Mutating a nanobody against an N-acetyltransferase domain-containing protein

The target is an N-acetyltransferase domain-containing protein from Bacteroidota.

Target sequence: MKEEFLTIPLVKNETDHQYEITIDGSKAFITYRENPAMITLLHTEVEPALQGNGASTAVIEKTLDAIEQSGKKLNPLCPLVVAYIKRHPEWKRIVTEQSKSLD

Starting nanobody, numbered sequentially rather than by an antibody scheme: QVQLVETGGGLVQAGGSLRLSCAASGRDASSYTIAWFRQAPGTEREFVALISSRGSAYYADSVKGRFVISRDNDKNMAYLQMNSLKSEDTAIYYCGASKKYYVGVKITSSLYDYWGQGTQVTVSS

Predicted structure:
């Protein structure tokens, strides 16, 4: 991710079921579902002020890190997350068994 | 504004157990993420464990499997059960509170807005 995003904290919004970053009052976020063993990532949105500056990549990378730290597995349904993992296949290490056939 | 008070510190032998309590008071205290940090002499406060308002827990690697965080929102209490204590766990333990549940980043004390006065834990070898 771009260097300017490295220090921006990721928030898990348990009310709206989304991982989000906020930059100057604008959000980039990934919606999710969750059970005790797994987090499913559903879709990624970037508010207009953040479009075109890499915020979607930043929230994806931070969210994958957070899921790994939680010890849960990932089910990637979000197209942007799927595309990211195809470019960075090392992340398949946290993907659920059913989703590991993304190849 | 949230006020926090830690209790339950003391002297314990290595291998022993201790339970810390964090009493939170103030408007909407149950909506806050509660985190435990600790500070040994000559060091910065270091993250130990946190629990979100919804009960999701996260631990520093150094305490995983030994410490268990929990909360009781009806009593506005958070608890840190510390098992298999080691001499390196000796520190002043602080609870902190934030309205935001931070994940996936290095958890530092700057992320928390309200703090208790601390409770001493001393683990003798």
């Amino acid at each position: 991710m771009k260097e300017e995003f490295l220090t921006i904290p990721l928030v898990k919004n348990e009310t709206d079921h989304q991982y989000e970053i906020t930059i100057d009052g604008s959000k980039a976020f990934i919606t999710y579902r969750e059970n005790p063993a797994m987090i499913t990532l559903l879709h990624t949105e970037v508010e207009p002020a953040l479009q075109g500056n890499g915020a979607s990549t930043a929230v994806i990378e931070k969210t994958l890190d957070a899921i790994e730290q939680s010890g849960k597995k990932l089910n990637p349904l979000c197209p942007l997350v799927v595309a990211y993992i195809k470019r960075h296949p090392e992340w398949k290490r946290i993907v659920t068994e059913q989703s590991k056939s993304l190849d | 504004q949230v006020q926090l008070v830690e209790t339950g510190g003391g002297l314990v032998q290595a291998g022993g157990s201790l339970r810390l309590s964090c009493a939170a008071s103030g408007r909407d205290a149950s909506s806050y993420t509660i985190a435990w940090f600790r500070q040994a002499p000559g060091t910065e406060r270091e993250f130990v464990a946190l629990i979100s308002s919804r009960g999701s827990a996260y631990y520093a690697d150094s305490v995983k499997g030994r410490f268990v965080i929990s909360r009781d929102n009806d009593k506005n209490m958070a608890y840190l059960q510390m098992n298999s204590l080691k001499s390196e766990d000796t520190a002043i333990y602080y609870c902190g509170a934030s309205k935001k549940y931070y994940v996936g980043v290095k958890i530092t004390s700057s992320l928390y807005d309200y703090w208790g006065q601390g409770t001493q834990v001393t683990v003798s070898s």

All structures and binding changes here are computed predictions, not experimental observations.

1. The first step is R54K in the binder's CDR2, where the arginine rests against target E14. With this mutation, predicted binding goes up, and the variant becomes the running best. The lysine keeps both the positive charge and the contact with that glutamate, so the contacts alone don't explain the gain.

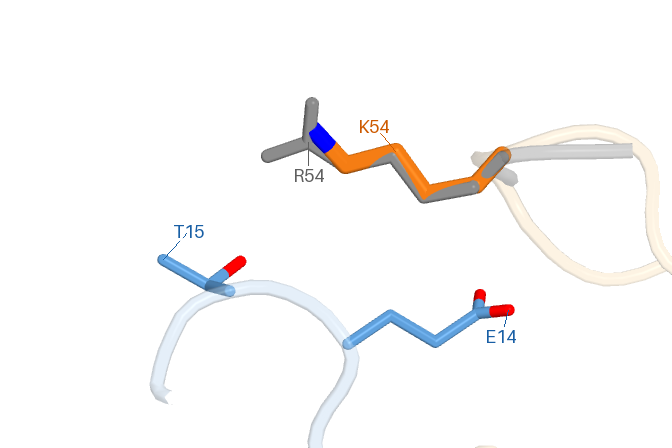
R54K beside target E14 and T15, with the old side chain in gray, the new one in orange and target residues in blue. Here and below, any dashes link polar atoms that lie close in one sampled model; the text counts only contacts that most of the models share.

2. V103S changes a CDR3 valine that makes a backbone-to-backbone hydrogen bond with target L10 and nestles among L10, K12, Y19 and A66. Introduced into the binder, it gives a predicted affinity that is badly compromised. No reliable bound arrangement emerges. A small, polar serine probably cannot replace the valine's hydrophobic packing in this largely nonpolar pocket.

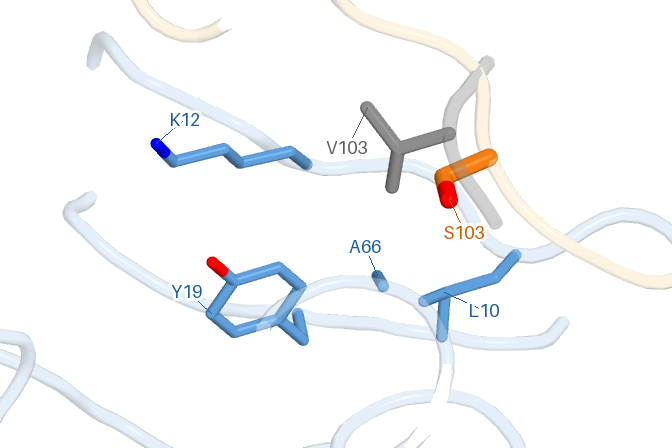
V103S among target L10, K12, Y19 and A66.

3. S52G/K54R/G104N alters two loops. Binder S52 hydrogen-bonds to target E14, K54 lies against that same glutamate, and the G104 backbone hydrogen-bonds to target Q69. The computed call: far worse. The variant cannot be placed on the target with confidence. Losing the serine hydroxyl or crowding the glycine position could each be responsible, but the step doesn't separate them.

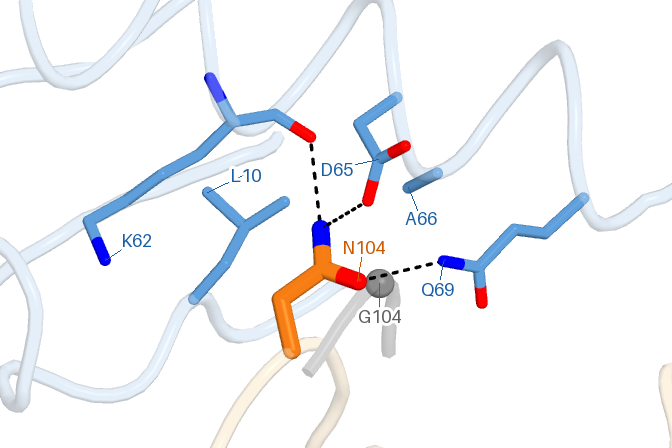
G104N with target L10, K62, D65, A66 and Q69.

4. K100Y replaces a CDR3 lysine that leans on target V11. Think of it as an upgrade to predicted binding, carried forward alongside R54K. The tyrosine touches the same valine, and its ring plausibly offers that nonpolar side chain a broader, more rigid surface than a flexible, charged lysine does.

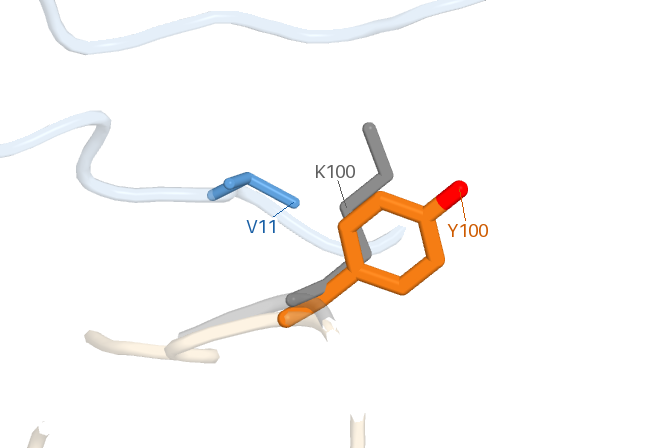
K100Y next to target V11.

5. S56H swaps out another CDR2 serine that hydrogen-bonds to target E14. The variant's modelled binding falls far short of the running best. Histidine still hydrogen-bonds to E14, so a missing bond isn't the explanation. The larger ring may simply be harder to accommodate beside the glutamate.

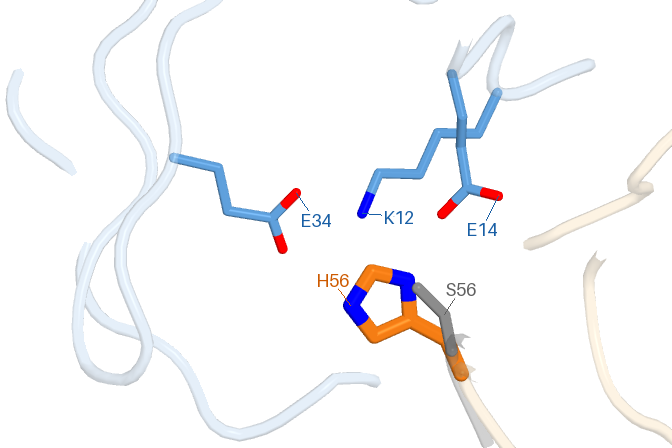
S56H near target K12, E14 and E34.

6. Y102R changes the CDR3 tyrosine that covers target P9 and V11. For binding to the target, it is predicted to be very harmful, and no dependable pose comes out. Proline and valine make a nonpolar patch that likely suits an aromatic ring, and neither offers a partner for arginine's charge.

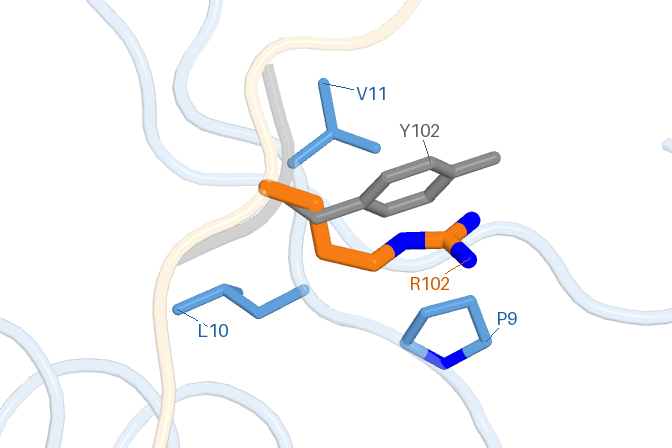
Y102R laid onto the earlier design's pose, with target P9, L10 and V11.

7. V103Y returns to the binder valine seated among target L10, K12, Y19 and A66. Predicted binding drops steeply, and the binder's placement becomes uncertain. Tyrosine is probably too big for the space. Together with the serine in step 2, this suggests that the pocket cares about size as well as polarity.

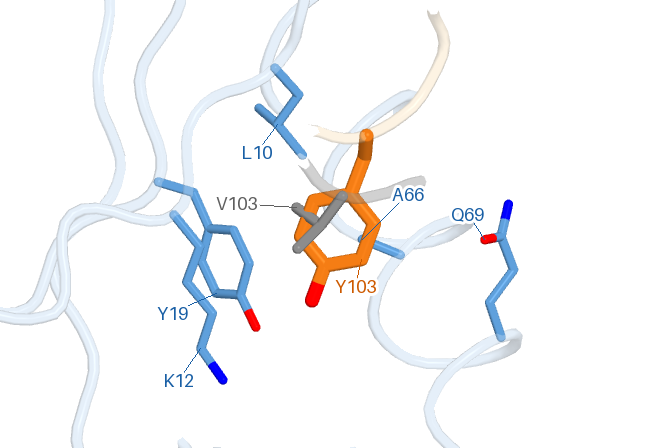
V103Y with target L10, K12, Y19, A66 and Q69.

8. K54R/Y100S/S109E changes the binder's lysine on target E14, its tyrosine on target V11, and a CDR3 serine with no lasting target contact. Together they give a computed affinity that is reduced. R54 and S100 still touch E14 and V11 respectively, and E109 finds no steady partner. The loss fits steps 1 and 4, since the variant gives up both residues favored there, though each mutation's share is unknown.

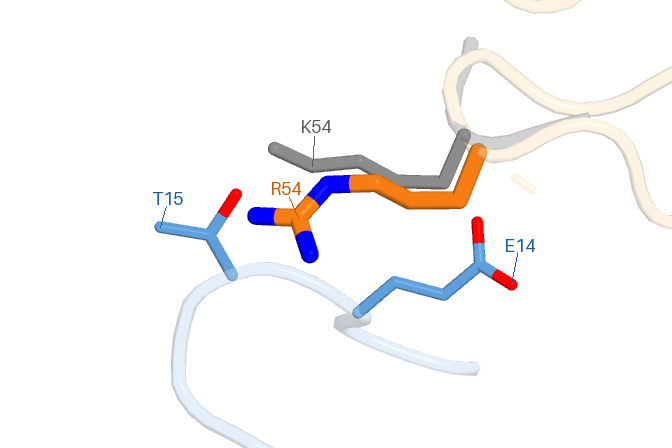
K54R beside target E14 and T15.

9. Y100M/Y102I/G104Q lies entirely in CDR3. Y100 contacts target V11, Y102 contacts P9 and V11, and G104 at this point only grazes D65, A66 and Q69. The predicted verdict: much worse. M100 keeps V11, but I102 holds only P9, Q104 merely brushes L10 and Q69, and the unchanged binder V103 loses target A66. Thinner packing along the loop is a likely cause, although no single mutation can be blamed.

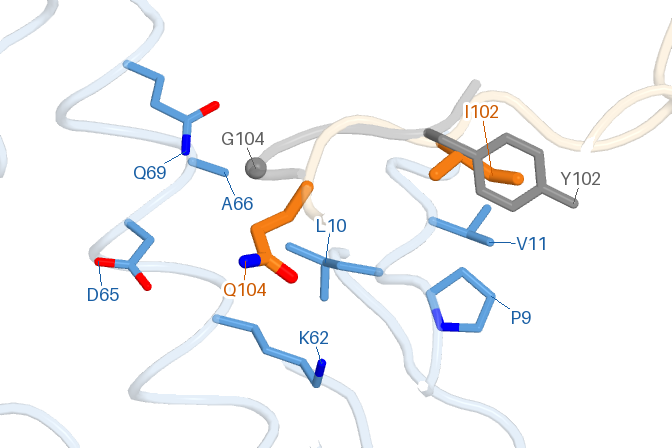
Y102I and G104Q with target residues including P9, L10, V11, A66 and Q69.

10. V103I adds one methylene to the binder valine that sits against target L10, K12, Y19 and A66. Count it as a major downgrade to expected binding. Isoleucine keeps all those neighbors and the backbone hydrogen bond to L10, so the contacts don't account for the drop. One reading is that the pocket is tight enough for even this conservative change to strain the fit.

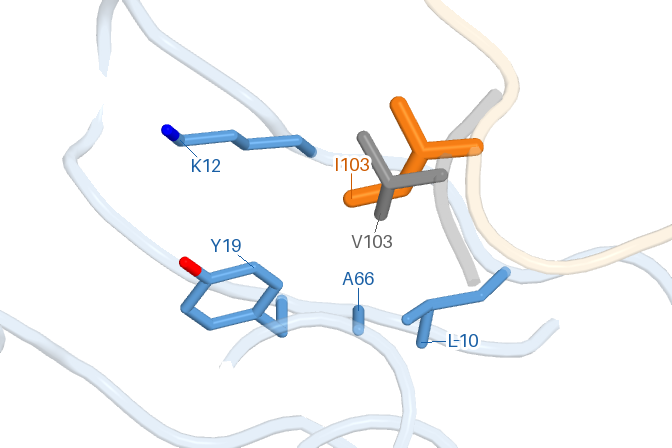
V103I among target L10, K12, Y19 and A66.

11. I34R/K54R/S56G combines a CDR1 position that has no stable target contact with two CDR2 residues on target E14, K54 by packing and S56 by a hydrogen bond. In the prediction, this variant underperforms the running best. R54 lies against E14 and adds hydrogen bonds involving each residue's backbone, while G56 hardly reaches it and R34 makes no steady contact. Losing the serine's bond may outweigh the new ones, or a charge at the usually buried position 34 may unsettle the nanobody.

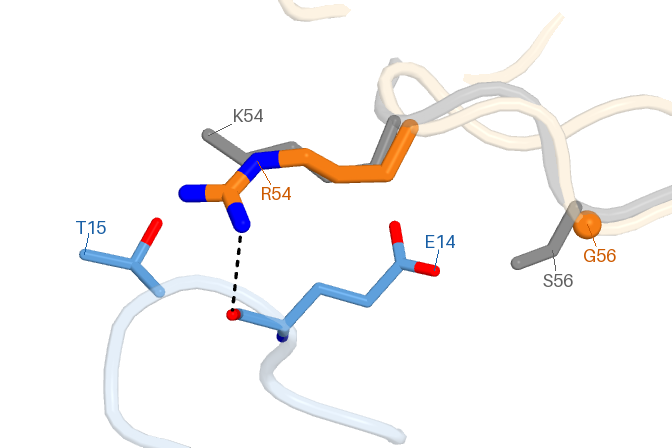
K54R and S56G near target E14 and T15.

12. Y58I/Y100F/Y101W replaces three binder tyrosines. Y58 in CDR2 hydrogen-bonds to target Q69, Y100 rests on V11, and Y101 pairs its backbone with that of K12 while lying against K12 and E14. The combination is modelled as severely detrimental to binding, with no trustworthy complex to inspect. A bulky tryptophan might disturb the backbone pairing, but that is a guess with three changes at once.

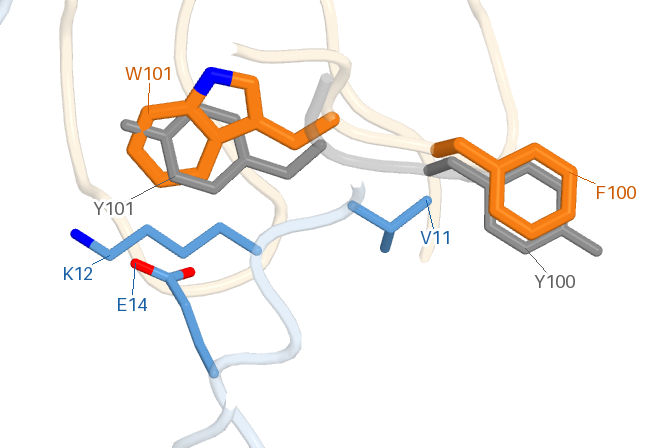
Y101W and Y100F with target V11, K12 and E14.

13. S56Y puts a tyrosine in place of the binder serine that hydrogen-bonds to target E14. Computed binding goes down sharply, and no convincing pose is found. Tyrosine has a hydroxyl too, but carries it much farther from the backbone. As with histidine in step 5, a ring appears to be too much for this position.

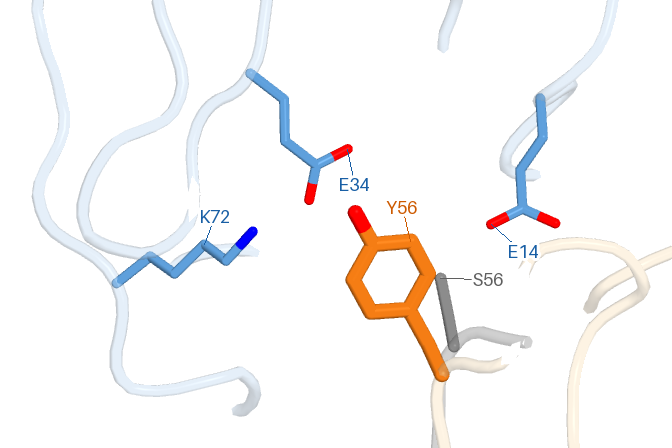
S56Y near target E14, E34 and K72.

14. S56E/Y101F/G104S changes the binder's serine bonded to target E14, its tyrosine on K12 and E14, and its glycine skimming D65, A66 and Q69. The resulting affinity is predicted to be weaker. F101 retains the tyrosine's contacts, including the backbone bond, and S104 lightly touches target P9 and L10. E56 gains a salt bridge to target K12 but sits close to the target's E14 and E34. Repulsion from those acids, plus the lost hydrogen bond, may cost more than the bridge returns.

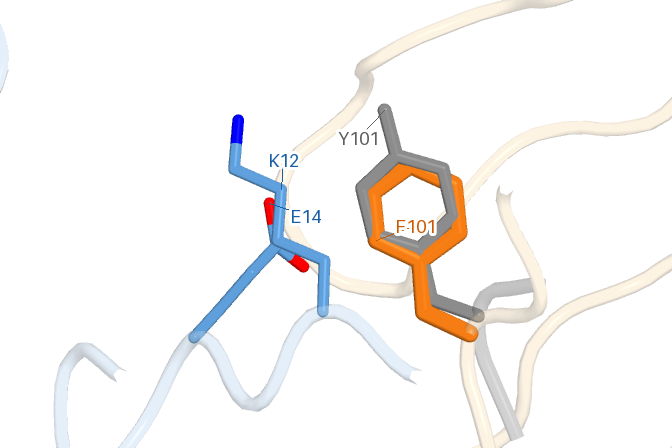
Y101F against target K12 and E14.

15. S31T/Y58Q/S109E makes one mutation in each CDR. Binder Y58 hydrogen-bonds to target Q69, whereas S31 and S109 have no persistent contact. The computed call: better, so all three join the running best. None of the new residues steadily touches the target, which leaves the gain unexplained by contacts and no mutation with individual credit. It does suggest that the tyrosine's bond to Q69 is dispensable.

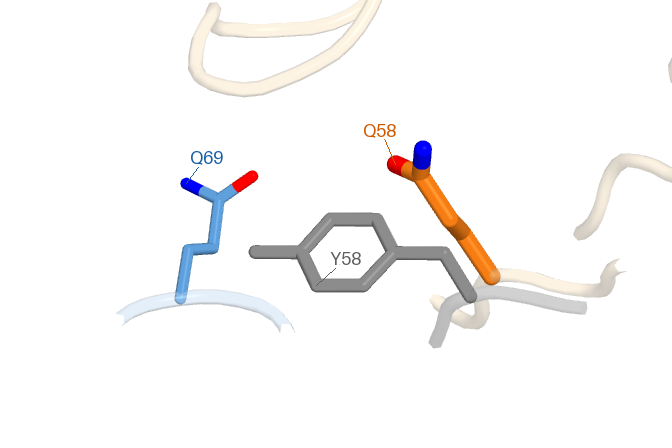
Y58Q near target Q69.

16. Y100A/V103I/V105T changes three CDR3 residues: the tyrosine on target V11, the valine in the L10 pocket, and a valine that just grazes Q69. Think of the set as a large downgrade to predicted binding. The binder shifts on the target. A100 touches V11 and N13, T105 meets P9, and I103 keeps its backbone bond to L10 but stops packing against it. Binder T31 gains hydrogen bonds and packing with target T15, while S52, K54 and S56 all lose their hold on E14. The new contacts apparently don't make up for that grip, and V103I was already costly alone.

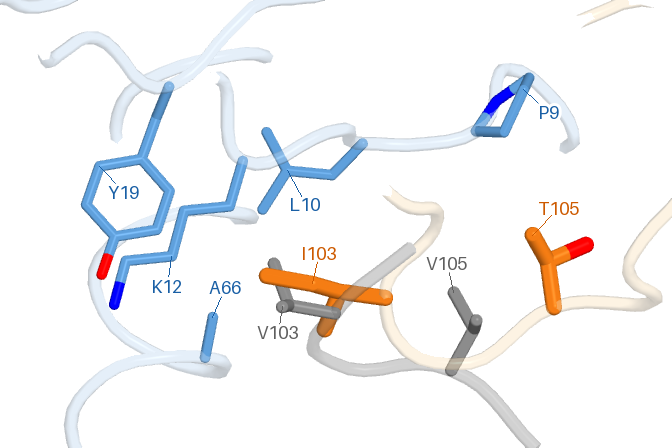
V103I and V105T with target P9, L10, K12, Y19 and A66.

17. S52K puts a positive charge where a CDR2 serine hydrogen-bonds to target E14. The variant's expected binding trails the running best by a wide margin, and its position on the target is unresolved. Although lysine complements the glutamate's charge, it is probably too long for a spot from which serine already reaches E14.

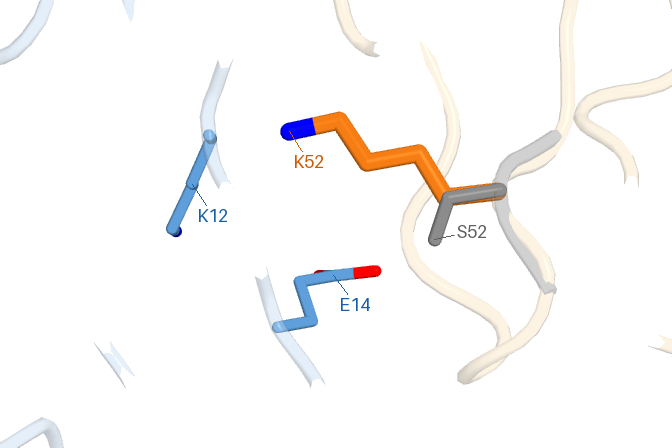
S52K laid onto the earlier design's pose, with target K12 and E14.

18. S52R/V103M/V105A changes the binder's serine bonded to target E14, its valine among L10, K12, Y19 and A66, and its valine brushing Q69. For predicted binding, this is highly damaging, and no well-defined complex results. Longer side chains at 52 and 103 each fared badly in earlier single mutations, so crowding at either site is plausible, though this step isolates neither.

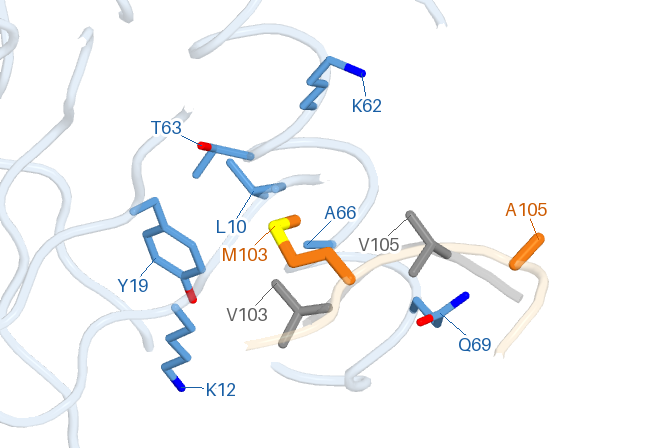
V103M and V105A laid onto the earlier design's pose, with target residues including L10, K12, Y19, A66 and Q69.

The best design overall comes from step 15 and carries S31T/R54K/Y58Q/K100Y/S109E. It is predicted to bind far better than the starting nanobody, and its interface is modelled with confidence.

Final sequence: QVQLVETGGGLVQAGGSLRLSCAASGRDASTYTIAWFRQAPGTEREFVALISSKGSAQYADSVKGRFVISRDNDKNMAYLQMNSLKSEDTAIYYCGASKYYYVGVKITESLYDYWGQGTQVTVSS

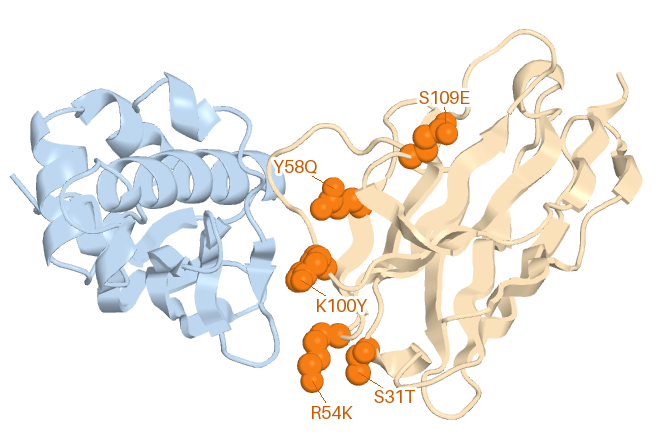
The whole final complex, with the target in pale blue, the binder in pale orange and side chains that differ from the start as orange spheres.

So what does this target want? The predictions favor a CDR3 that runs along target residues 9 to 14, with backbone hydrogen bonds from binder Y101 to K12 and from V103 to L10. Valine is the choice at 103, in the pocket formed by target L10, K12, Y19 and A66, where serine, tyrosine and even isoleucine each do much worse. Around it, the predictions favor aromatic residues: Y100 on target V11, Y101 against K12 and E14, and Y102 over P9 and V11. Binder G104, whose backbone bonds to target Q69 in the final model, is safest left alone, though it and Y101 were only changed in combinations.

In CDR2, the predictions favor surrounding target E14 with short hydrogen-bonding serines at 52 and 56, and lysine rather than arginine at 54. The bond from binder Y58 to target Q69 appears optional. They argue against long basic residues at 52, rings or probably an acid at 56, and arginine at 102. Neither a complementary charge nor an extra hydrogen bond is enough to raise predicted binding here if it comes at the expense of the existing fit.